# Reading an antibody interface on Arabidopsis TCHQD

The antibody Fv in this tutorial covers a mostly helical surface, rich in arginine and lysine, near the C-terminus of glutathione S-transferase TCHQD from Arabidopsis thaliana.

Target sequence: MQLYHHPYSIDSQRVRLALEEKGIDYTSYHVNPITGKHMDPSFFRMNPNAKLPVFRNGSHIILDTIEIIEYLERIAEVSSGIEDATFNREVVEWMRKIREWESKLFTLAHIPDNRRLYVSKFLRMVVIARMAESPDLASAYHRKLREAYDTEDKLKDPGALRRSKDHLLRLLDEVETKLEGTTYLAGNEFSMADVMLIPVLARLSLLDLEEEYISSRKNLAEYWALVRRRPSYKKVIGRYFNGWRKYATLVKTWMFVRVRSLLRKY

Starting design: VH: EVQLVESGGGVVQPGRSLRLSCSASGFTFSSYWMNWVRQAPGKGLEWVAQISSSGTYTYYADSVKGRFTISRDNSKNTLFLQMDSLRPEDTGVYFCAREEDSYYAAFDIWGQGTPVTVSS VL: DIQMTQSPSSLSASVGDRVTITCRASQDIDNYLNWYQQTPGKAPKLLIYDASYLQSGVPSRFSGSGSGTDYTFTISSLQPEDIATYYCQQYYEYPLTFGQGTKLQIT

Predicted starting complex, target first:
Amino acid sequence: MQLYHHPYSIDSQRVRLALEEKGIDYTSYHVNPITGKHMDPSFFRMNPNAKLPVFRNGSHIILDTIEIIEYLERIAEVSSGIEDATFNREVVEWMRKIREWESKLFTLAHIPDNRRLYVSKFLRMVVIARMAESPDLASAYHRKLREAYDTEDKLKDPGALRRSKDHLLRLLDEVETKLEGTTYLAGNEFSMADVMLIPVLARLSLLDLEEEYISSRKNLAEYWALVRRRPSYKKVIGRYFNGWRKYATLVKTWMFVRVRSLLRKY
Amino acid sequence: EVQLVESGGGVVQPGRSLRLSCSASGFTFSSYWMNWVRQAPGKGLEWVAQISSSGTYTYYADSVKGRFTISRDNSKNTLFLQMDSLRPEDTGVYFCAREEDSYYAAFDIWGQGTPVTVSS
Amino acid sequence: DIQMTQSPSSLSASVGDRVTITCRASQDIDNYLNWYQQTPGKAPKLLIYDASYLQSGVPSRFSGSGSGTDYTFTISSLQPEDIATYYCQQYYEYPLTFGQGTKLQIT
Repeated sequence: MQLYHHPYSIDSQRVRLALEEKGIDYTSYHVNPITGKHMDPSFFRMNPNAKLPVFRNGSHIILDTIEIIEYLERIAEVSSGIEDATFNREVVEWMRKIREWESKLFTLAHIPDNRRLYVSKFLRMVVIARMAESPDLASAYHRKLREAYDTEDKLKDPGALRRSKDHLLRLLDEVETKLEGTTYLAGNEFSMADVMLIPVLARLSLLDLEEEYISSRKNLAEYWALVRRRPSYKKVIGRYFNGWRKYATLVKTWMFVRVRSLLRKY
Repeated sequence: EVQLVESGGGVVQPGRSLRLSCSASGFTFSSYWMNWVRQAPGKGLEWVAQISSSGTYTYYADSVKGRFTISRDNSKNTLFLQMDSLRPEDTGVYFCAREEDSYYAAFDIWGQGTPVTVSS
Repeated sequence: DIQMTQSPSSLSASVGDRVTITCRASQDIDNYLNWYQQTPGKAPKLLIYDASYLQSGVPSRFSGSGSGTDYTFTISSLQPEDIATYYCQQYYEYPLTFGQGTKLQIT
């Protein structure tokens, strides 16, 4: 089994947490979306939406996070002969609810404009170069270019940003209420609902927003402390929130973007 | 001054019970996860039990699970260890320890320890 | 359970010597490791957390390094007050486990 992902991608973290919690071995391939590597023609042919993660098992390629997790549930059931009772209707309903929150817009709104715009320009130039190099994929690359402009327009819309924040606040309030009665999101046992939620909380931590969104909610704050103690969290997320790995990733990414921009070599 | 002071140790016969206490001062006790760690005579350290800051989550070493109960009273800044069905192998010095950060399970403040002897 | 094996079990060195203690985990613990010092008759003292970070107030002659399963604790210039037993402790998963200890003596 192969996973193309980035350690700081929310959906990548969701799939990796699921794999680790189920004890499923996989081969990890890092693809950094800020460098434009997800736009390389070979990767783009496999994944024309250029989104992470990409899961592959032989000839099976699965791109949707919830579909990947459902596939992993079926594999775990077949190999053990035991249906996982913690993967039920309530879990699936939580998974879909949590996925509905658009993390990209929220994240970009918390990045300094000059840095964000510089990377956005770099990525648009990479897409234009790939269109010229691979005419058979030009239509798909043009769609990605349009998506990039649409995202920039949303970032200029204060109403869109406020709605994204309000959506997150409502989601976390529902989670806070649920955690009053249960240890984990969908009951007293860890489930795929928690796998979907944990990377959202990790993103808030990465953006230095714990105080506003997590610590203000008593049950959520203690839940956050609890789930960070799991080996799956430590391997998938905690490892990459270590200062030296975080700094190394930032330095490599920024150097790559700066050098390629200066050389005009996209 | 940040301090942890254990009490309640003693000599008891196998099968009896003891209740250890750990009094905390100099910090906001209710913000920290707390642990018990023991050391048999002439031996190394063995983690025994852990409790979350609110008291909601508890963890135990397999050697004590079902026999020991960790608890806390945040209004009194006190950590407890109820030790039931004591065995000779439970003999040792029992330390309470504070975790520095809920993320790092690193024990930055320790008490002086209280001795427990289980023998006939 | 993750077993932590320290080497050597005991060690004698002279003041000013460089001292190295190793700790091997039975599985990858991804730097979720602490080092403690215990002087005779006293409680343990945290020296190093997360494999390599020096606790506040700990002298800079102490250091830690390593990754995966193999970790190293170093005293760059041994001092008389460093006579103690040293323990590594993993916190990657429950139960939390300590190494058996390394007793350091001065010749």

Structures and outcomes alike are computed rather than measured, with each effect on binding judged from a prediction model's rating of the interface. Numbering is sequential along each chain.

At the start, the heavy chain surrounds target Glu222 and Arg229, while the light chain meets target Pro231, Lys234, Arg239, Asn242 and Arg245. Each step makes one substitution in the reference, the best design so far, and is compared with it.

## 1. Light-chain Glu93Ser

Light-chain Glu93, in CDR-L3, only grazes target Pro231 and Lys234, so what happens when it becomes serine?

The variant ranks far lower, and the model cannot place it reliably. Such faint contacts do not explain the drop, though negative charge may matter near this basic surface.

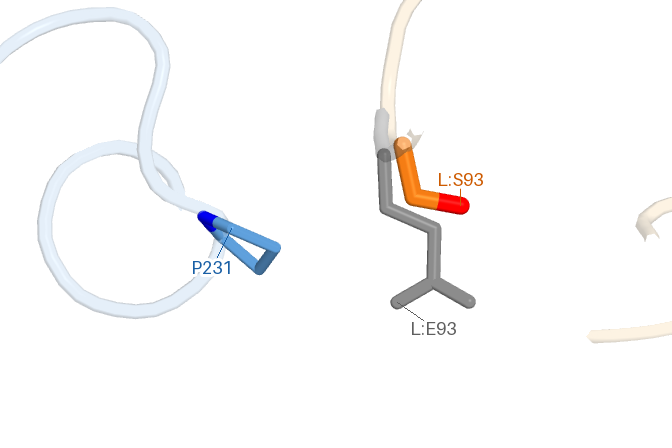
Light-chain Glu93Ser beside target Pro231, with the old side chain gray, the new one orange and the target's residue blue. These views use one predicted model apiece and draw its polar contacts as dashes; only those that persist from model to model count as bonds in the text.

## 2. Light-chain Tyr92Trp

Next door, light-chain Tyr92 rests against target Pro231 and Lys234, and its backbone hydrogen-bonds to that lysine. How does tryptophan compare?

It is predicted to be neutral, so tyrosine stays. Tryptophan keeps those contacts and reaches target Lys235, while other contacts come and go elsewhere. Either aromatic ring seems able to cover this patch.

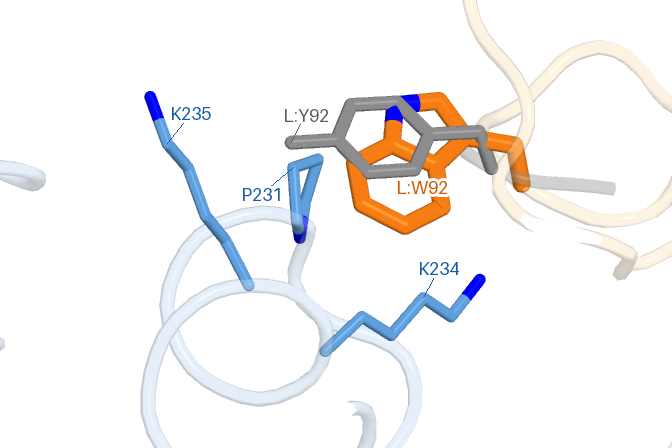
Light-chain Tyr92Trp with target Pro231, Lys234 and Lys235.

## 3. Light-chain Glu93Asp

What if light-chain Glu93, at the fringe of target Pro231 and Lys234, is shortened to aspartate?

This design is superior by the score and becomes the reference. Aspartate settles against target Pro231, although light-chain Tyr94 loses its hydrogen bond to target Arg229. Taken with the serine result, this suggests that the position favors negative charge on a short side chain.

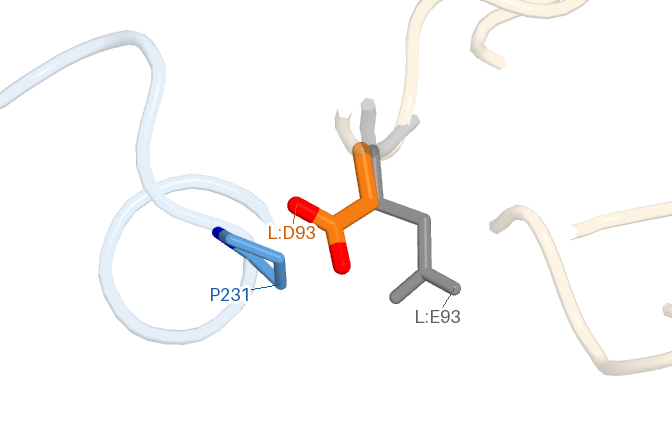
Light-chain Glu93Asp next to target Pro231.

## 4. Heavy-chain Ser54Arg

In the current reference, heavy-chain Ser54 of CDR-H2 only brushes target Glu222. What does a long, positive arginine do here?

Predicted affinity is about the same, and serine is kept. Arginine lies against target Lys218 and Glu222 and hydrogen-bonds to target Asn219, with a backbone bond to the glutamate. Heavy-chain Ser53 loses a hydrogen bond to that glutamate, so gains and losses may cancel.

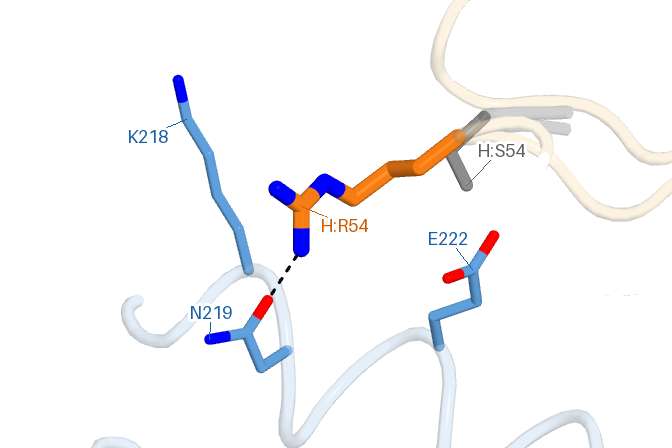
Heavy-chain Ser54Arg with target Lys218, Asn219 and Glu222.

## 5. Heavy-chain Gln50Trp

Heavy-chain Gln50, also in CDR-H2, scarcely reaches target Arg229 in the reference. How does tryptophan fare in its place?

The substitution is predicted to be strongly deleterious and is dropped. No dependable binding arrangement emerges, perhaps because the double ring is too bulky for the site.

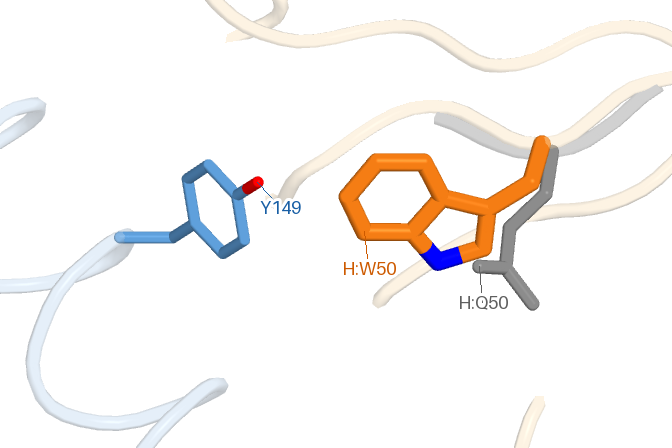
Heavy-chain Gln50Trp with target Tyr149, the old binder laid onto the new pose.

## 6. Heavy-chain Gln50Lys

And if heavy-chain Gln50, just within reach of target Arg229, becomes lysine?

The design is far inferior by the score, so the reference stands. Its placement is too uncertain to read contacts from, but repulsion between lysine and the target arginine is a plausible cause.

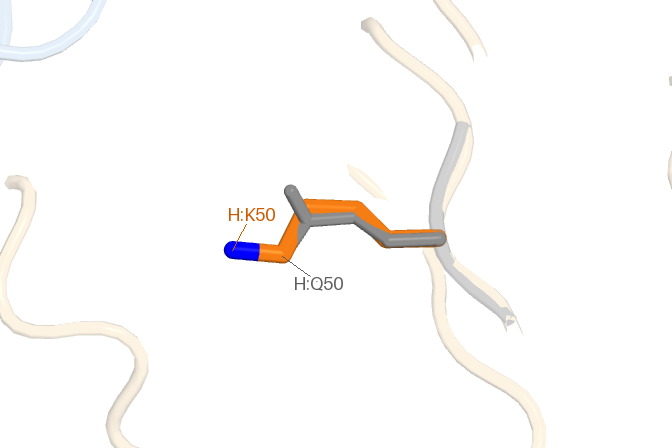
Heavy-chain Gln50Lys, with the old binder laid onto the new pose and no target residue close enough to draw.

## 7. Heavy-chain Gln50Tyr

What follows when tyrosine replaces heavy-chain Gln50 and its glancing contact with target Arg229?

Predicted affinity is higher, and Gln50Tyr is carried forward. The ring lies against target Arg229, and light-chain Tyr94 now packs against and hydrogen-bonds to the same arginine. Aromatic faces pair well with arginine's flat, charged tip, and tyrosine probably supplies one without tryptophan's bulk or lysine's charge.

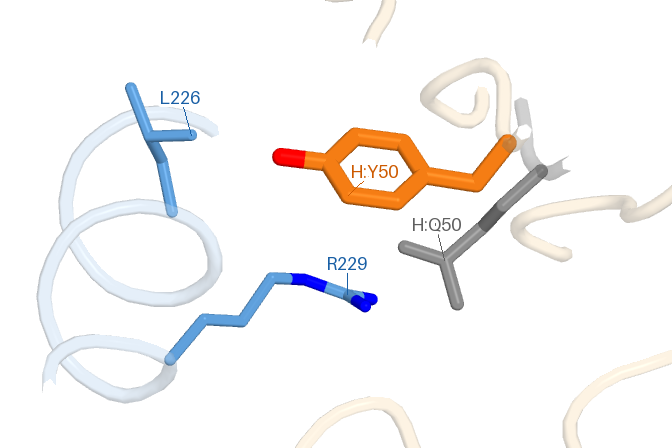
Heavy-chain Gln50Tyr with target Leu226 and Arg229.

## 8. Heavy-chain Ser53His

Heavy-chain Ser53, in CDR-H2, hydrogen-bonds to target Glu222 through both backbone and side chain. What does histidine change?

The variant ranks lower and is set aside. Histidine keeps the backbone bond but trades the side-chain bond for packing, and heavy-chain Tyr57 loses its hold on target Thr183. A small hydroxyl probably fits around the carboxylate more easily than a ring does.

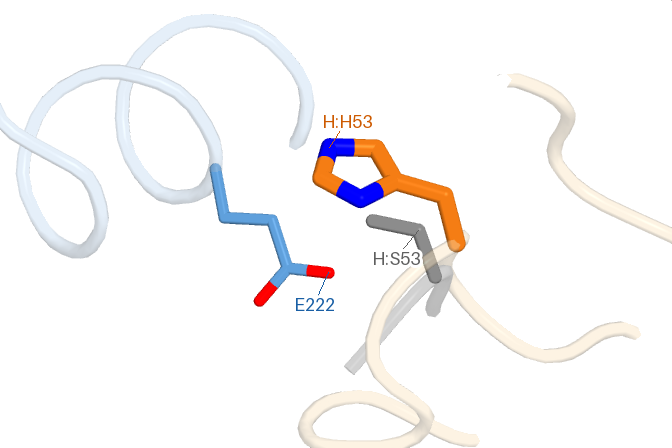
Heavy-chain Ser53His beside target Glu222.

## 9. Heavy-chain Ala105Phe

Heavy-chain Ala105, in CDR-H3, makes no lasting contact with the target. What comes of putting phenylalanine there?

It is predicted to be harmless but brings no advantage, leaving the reference unchanged. The ring meets target Arg229 and nearby loop residues gain hydrogen bonds, while heavy-chain Tyr57 loses its bond to target Thr183. Added contacts need not raise the ranking.

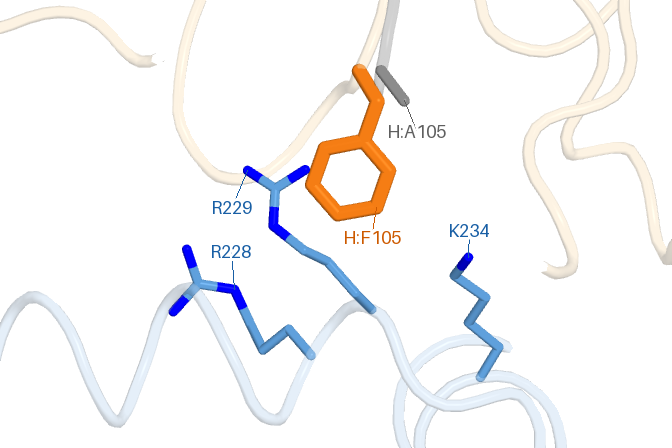
Heavy-chain Ala105Phe with target Arg228, Arg229 and Lys234.

## 10. Heavy-chain Ala105Asp

Suppose heavy-chain Ala105, still without a steady partner, becomes aspartate. How does the design respond?

This substitution is predicted to be beneficial and joins the reference. Aspartate forms salt bridges with target Arg229 and Lys234, and heavy-chain Tyr103 gains hydrogen bonds to target Ser205 and Trp224, though light-chain Tyr92 loses its backbone bond to the lysine. Since phenylalanine also reaches the arginine, charge pairing is the likely difference.

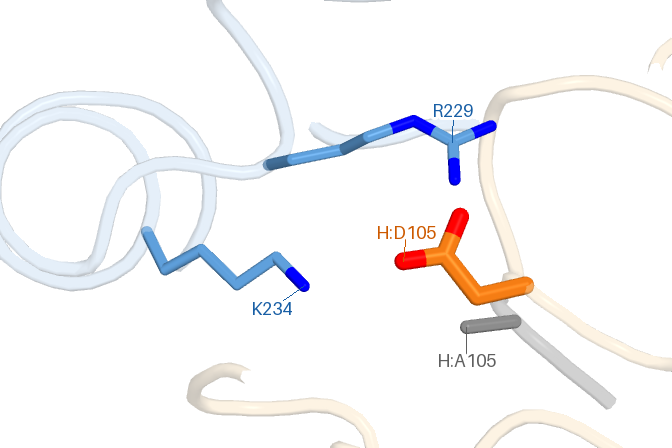
Heavy-chain Ala105Asp with target Arg229 and Lys234.

## 11. Heavy-chain Ser52Glu

Heavy-chain Ser52 of CDR-H2 hydrogen-bonds to target Glu222. What is the effect of swapping it for glutamate?

Predicted affinity is much lower, so serine remains. The model finds no trustworthy placement for the antibody. A longer, acidic side chain would probably crowd the loop and repel the target glutamate.

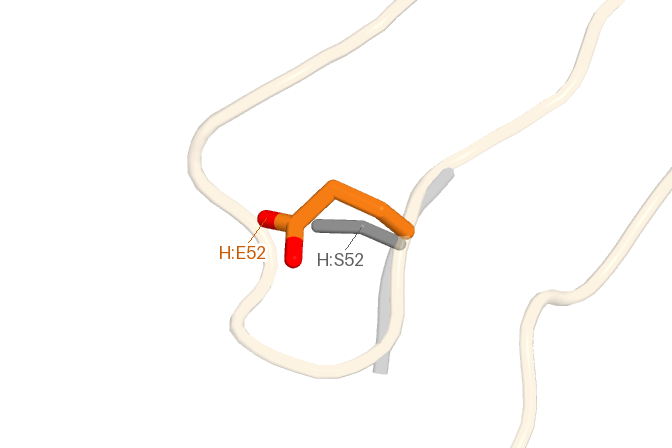
Heavy-chain Ser52Glu, with the old binder overlaid on the new pose and no target residue near enough to show.

## 12. Light-chain Asp50Gln

Light-chain Asp50, in CDR-L2, now forms a salt bridge with target Arg245. How does uncharged glutamine compare?

The substitution is predicted to be harmful and is not kept. Glutamine only skims target Asn242, and heavy-chain Tyr103 loses contact with target Asn242 and Gly243. The missing salt bridge is the likely cost, and a new one between light-chain Asp28 and target Arg239 apparently does not offset it.

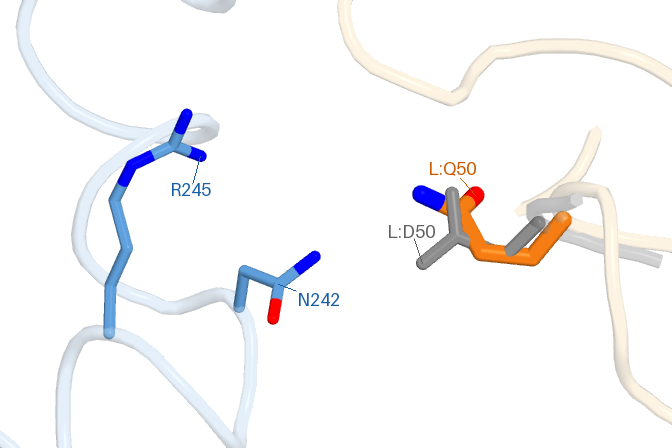
Light-chain Asp50Gln with target Asn242 and Arg245.

## 13. Heavy-chain Tyr57Arg

Heavy-chain Tyr57, in CDR-H2, lies across target Thr183, Glu222 and Leu226 and hydrogen-bonds to the threonine's backbone. What happens with arginine?

The two designs rank about level, and the reference keeps tyrosine. Arginine bonds to the backbones of target Thr182 and Thr183, forms a salt bridge with target Glu222 and still touches target Leu226. These polar contacts may simply make up for the lost ring.

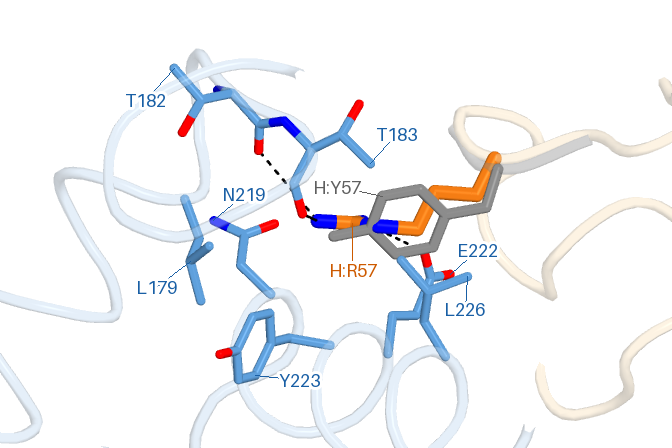
Heavy-chain Tyr57Arg among target residues including Thr182, Thr183, Glu222 and Leu226.

## 14. Heavy-chain Tyr104Leu

Heavy-chain Tyr104, in CDR-H3, leans on target Trp244 and hydrogen-bonds to its backbone. Where does leucine leave the design?

It is inferior by the score, so tyrosine is retained. Leucine instead sits against target Ala225, Arg228 and Arg229, while heavy-chain Tyr103 loses hydrogen bonds to target Ser205 and Glu210. The original tyrosine may help hold the loop in a shape that serves its neighbors.

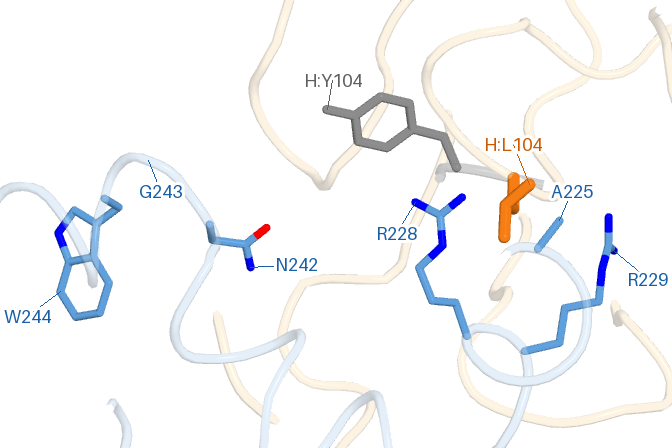
Heavy-chain Tyr104Leu with target residues including Ala225, Arg228, Arg229 and Trp244.

## The final design and what the target favors

The best design carries light-chain Glu93Asp and heavy-chain Gln50Tyr/Ala105Asp. It ranks far higher than the start, and its interface is predicted with confidence.

Final design: VH: EVQLVESGGGVVQPGRSLRLSCSASGFTFSSYWMNWVRQAPGKGLEWVAYISSSGTYTYYADSVKGRFTISRDNSKNTLFLQMDSLRPEDTGVYFCAREEDSYYDAFDIWGQGTPVTVSS VL: DIQMTQSPSSLSASVGDRVTITCRASQDIDNYLNWYQQTPGKAPKLLIYDASYLQSGVPSRFSGSGSGTDYTFTISSLQPEDIATYYCQQYYDYPLTFGQGTKLQIT

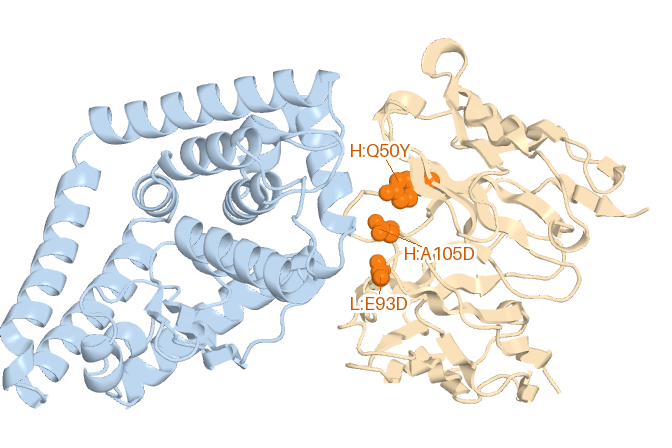
The whole final complex, with the target pale blue, the binder pale orange and the side chains that differ from the start as orange spheres.

The predictions favor short acidic side chains facing this basic surface: heavy-chain Asp105 between target Arg229 and Lys234, light-chain Asp50 at target Arg245, and light-chain Asp93 beside target Pro231. They also favor tyrosine at heavy-chain position 50, against target Arg229, and at heavy-chain position 104, against target Trp244. Around the acidic target Glu222, they prefer the small hydrogen-bond donors at heavy-chain Ser52 and Ser53. Heavy-chain Trp33, Glu99 and Tyr103 and light-chain Tyr32 also carry the modelled interface, though no step tests them.

Arginine at heavy-chain position 54 or 57 and tryptophan at light-chain position 92 are tolerated without predicted gain. The predictions argue against removing the charge at light-chain position 50 or 93 and, in the heavy chain, against tryptophan or lysine at 50, glutamate at 52, histidine at 53 and leucine at 104.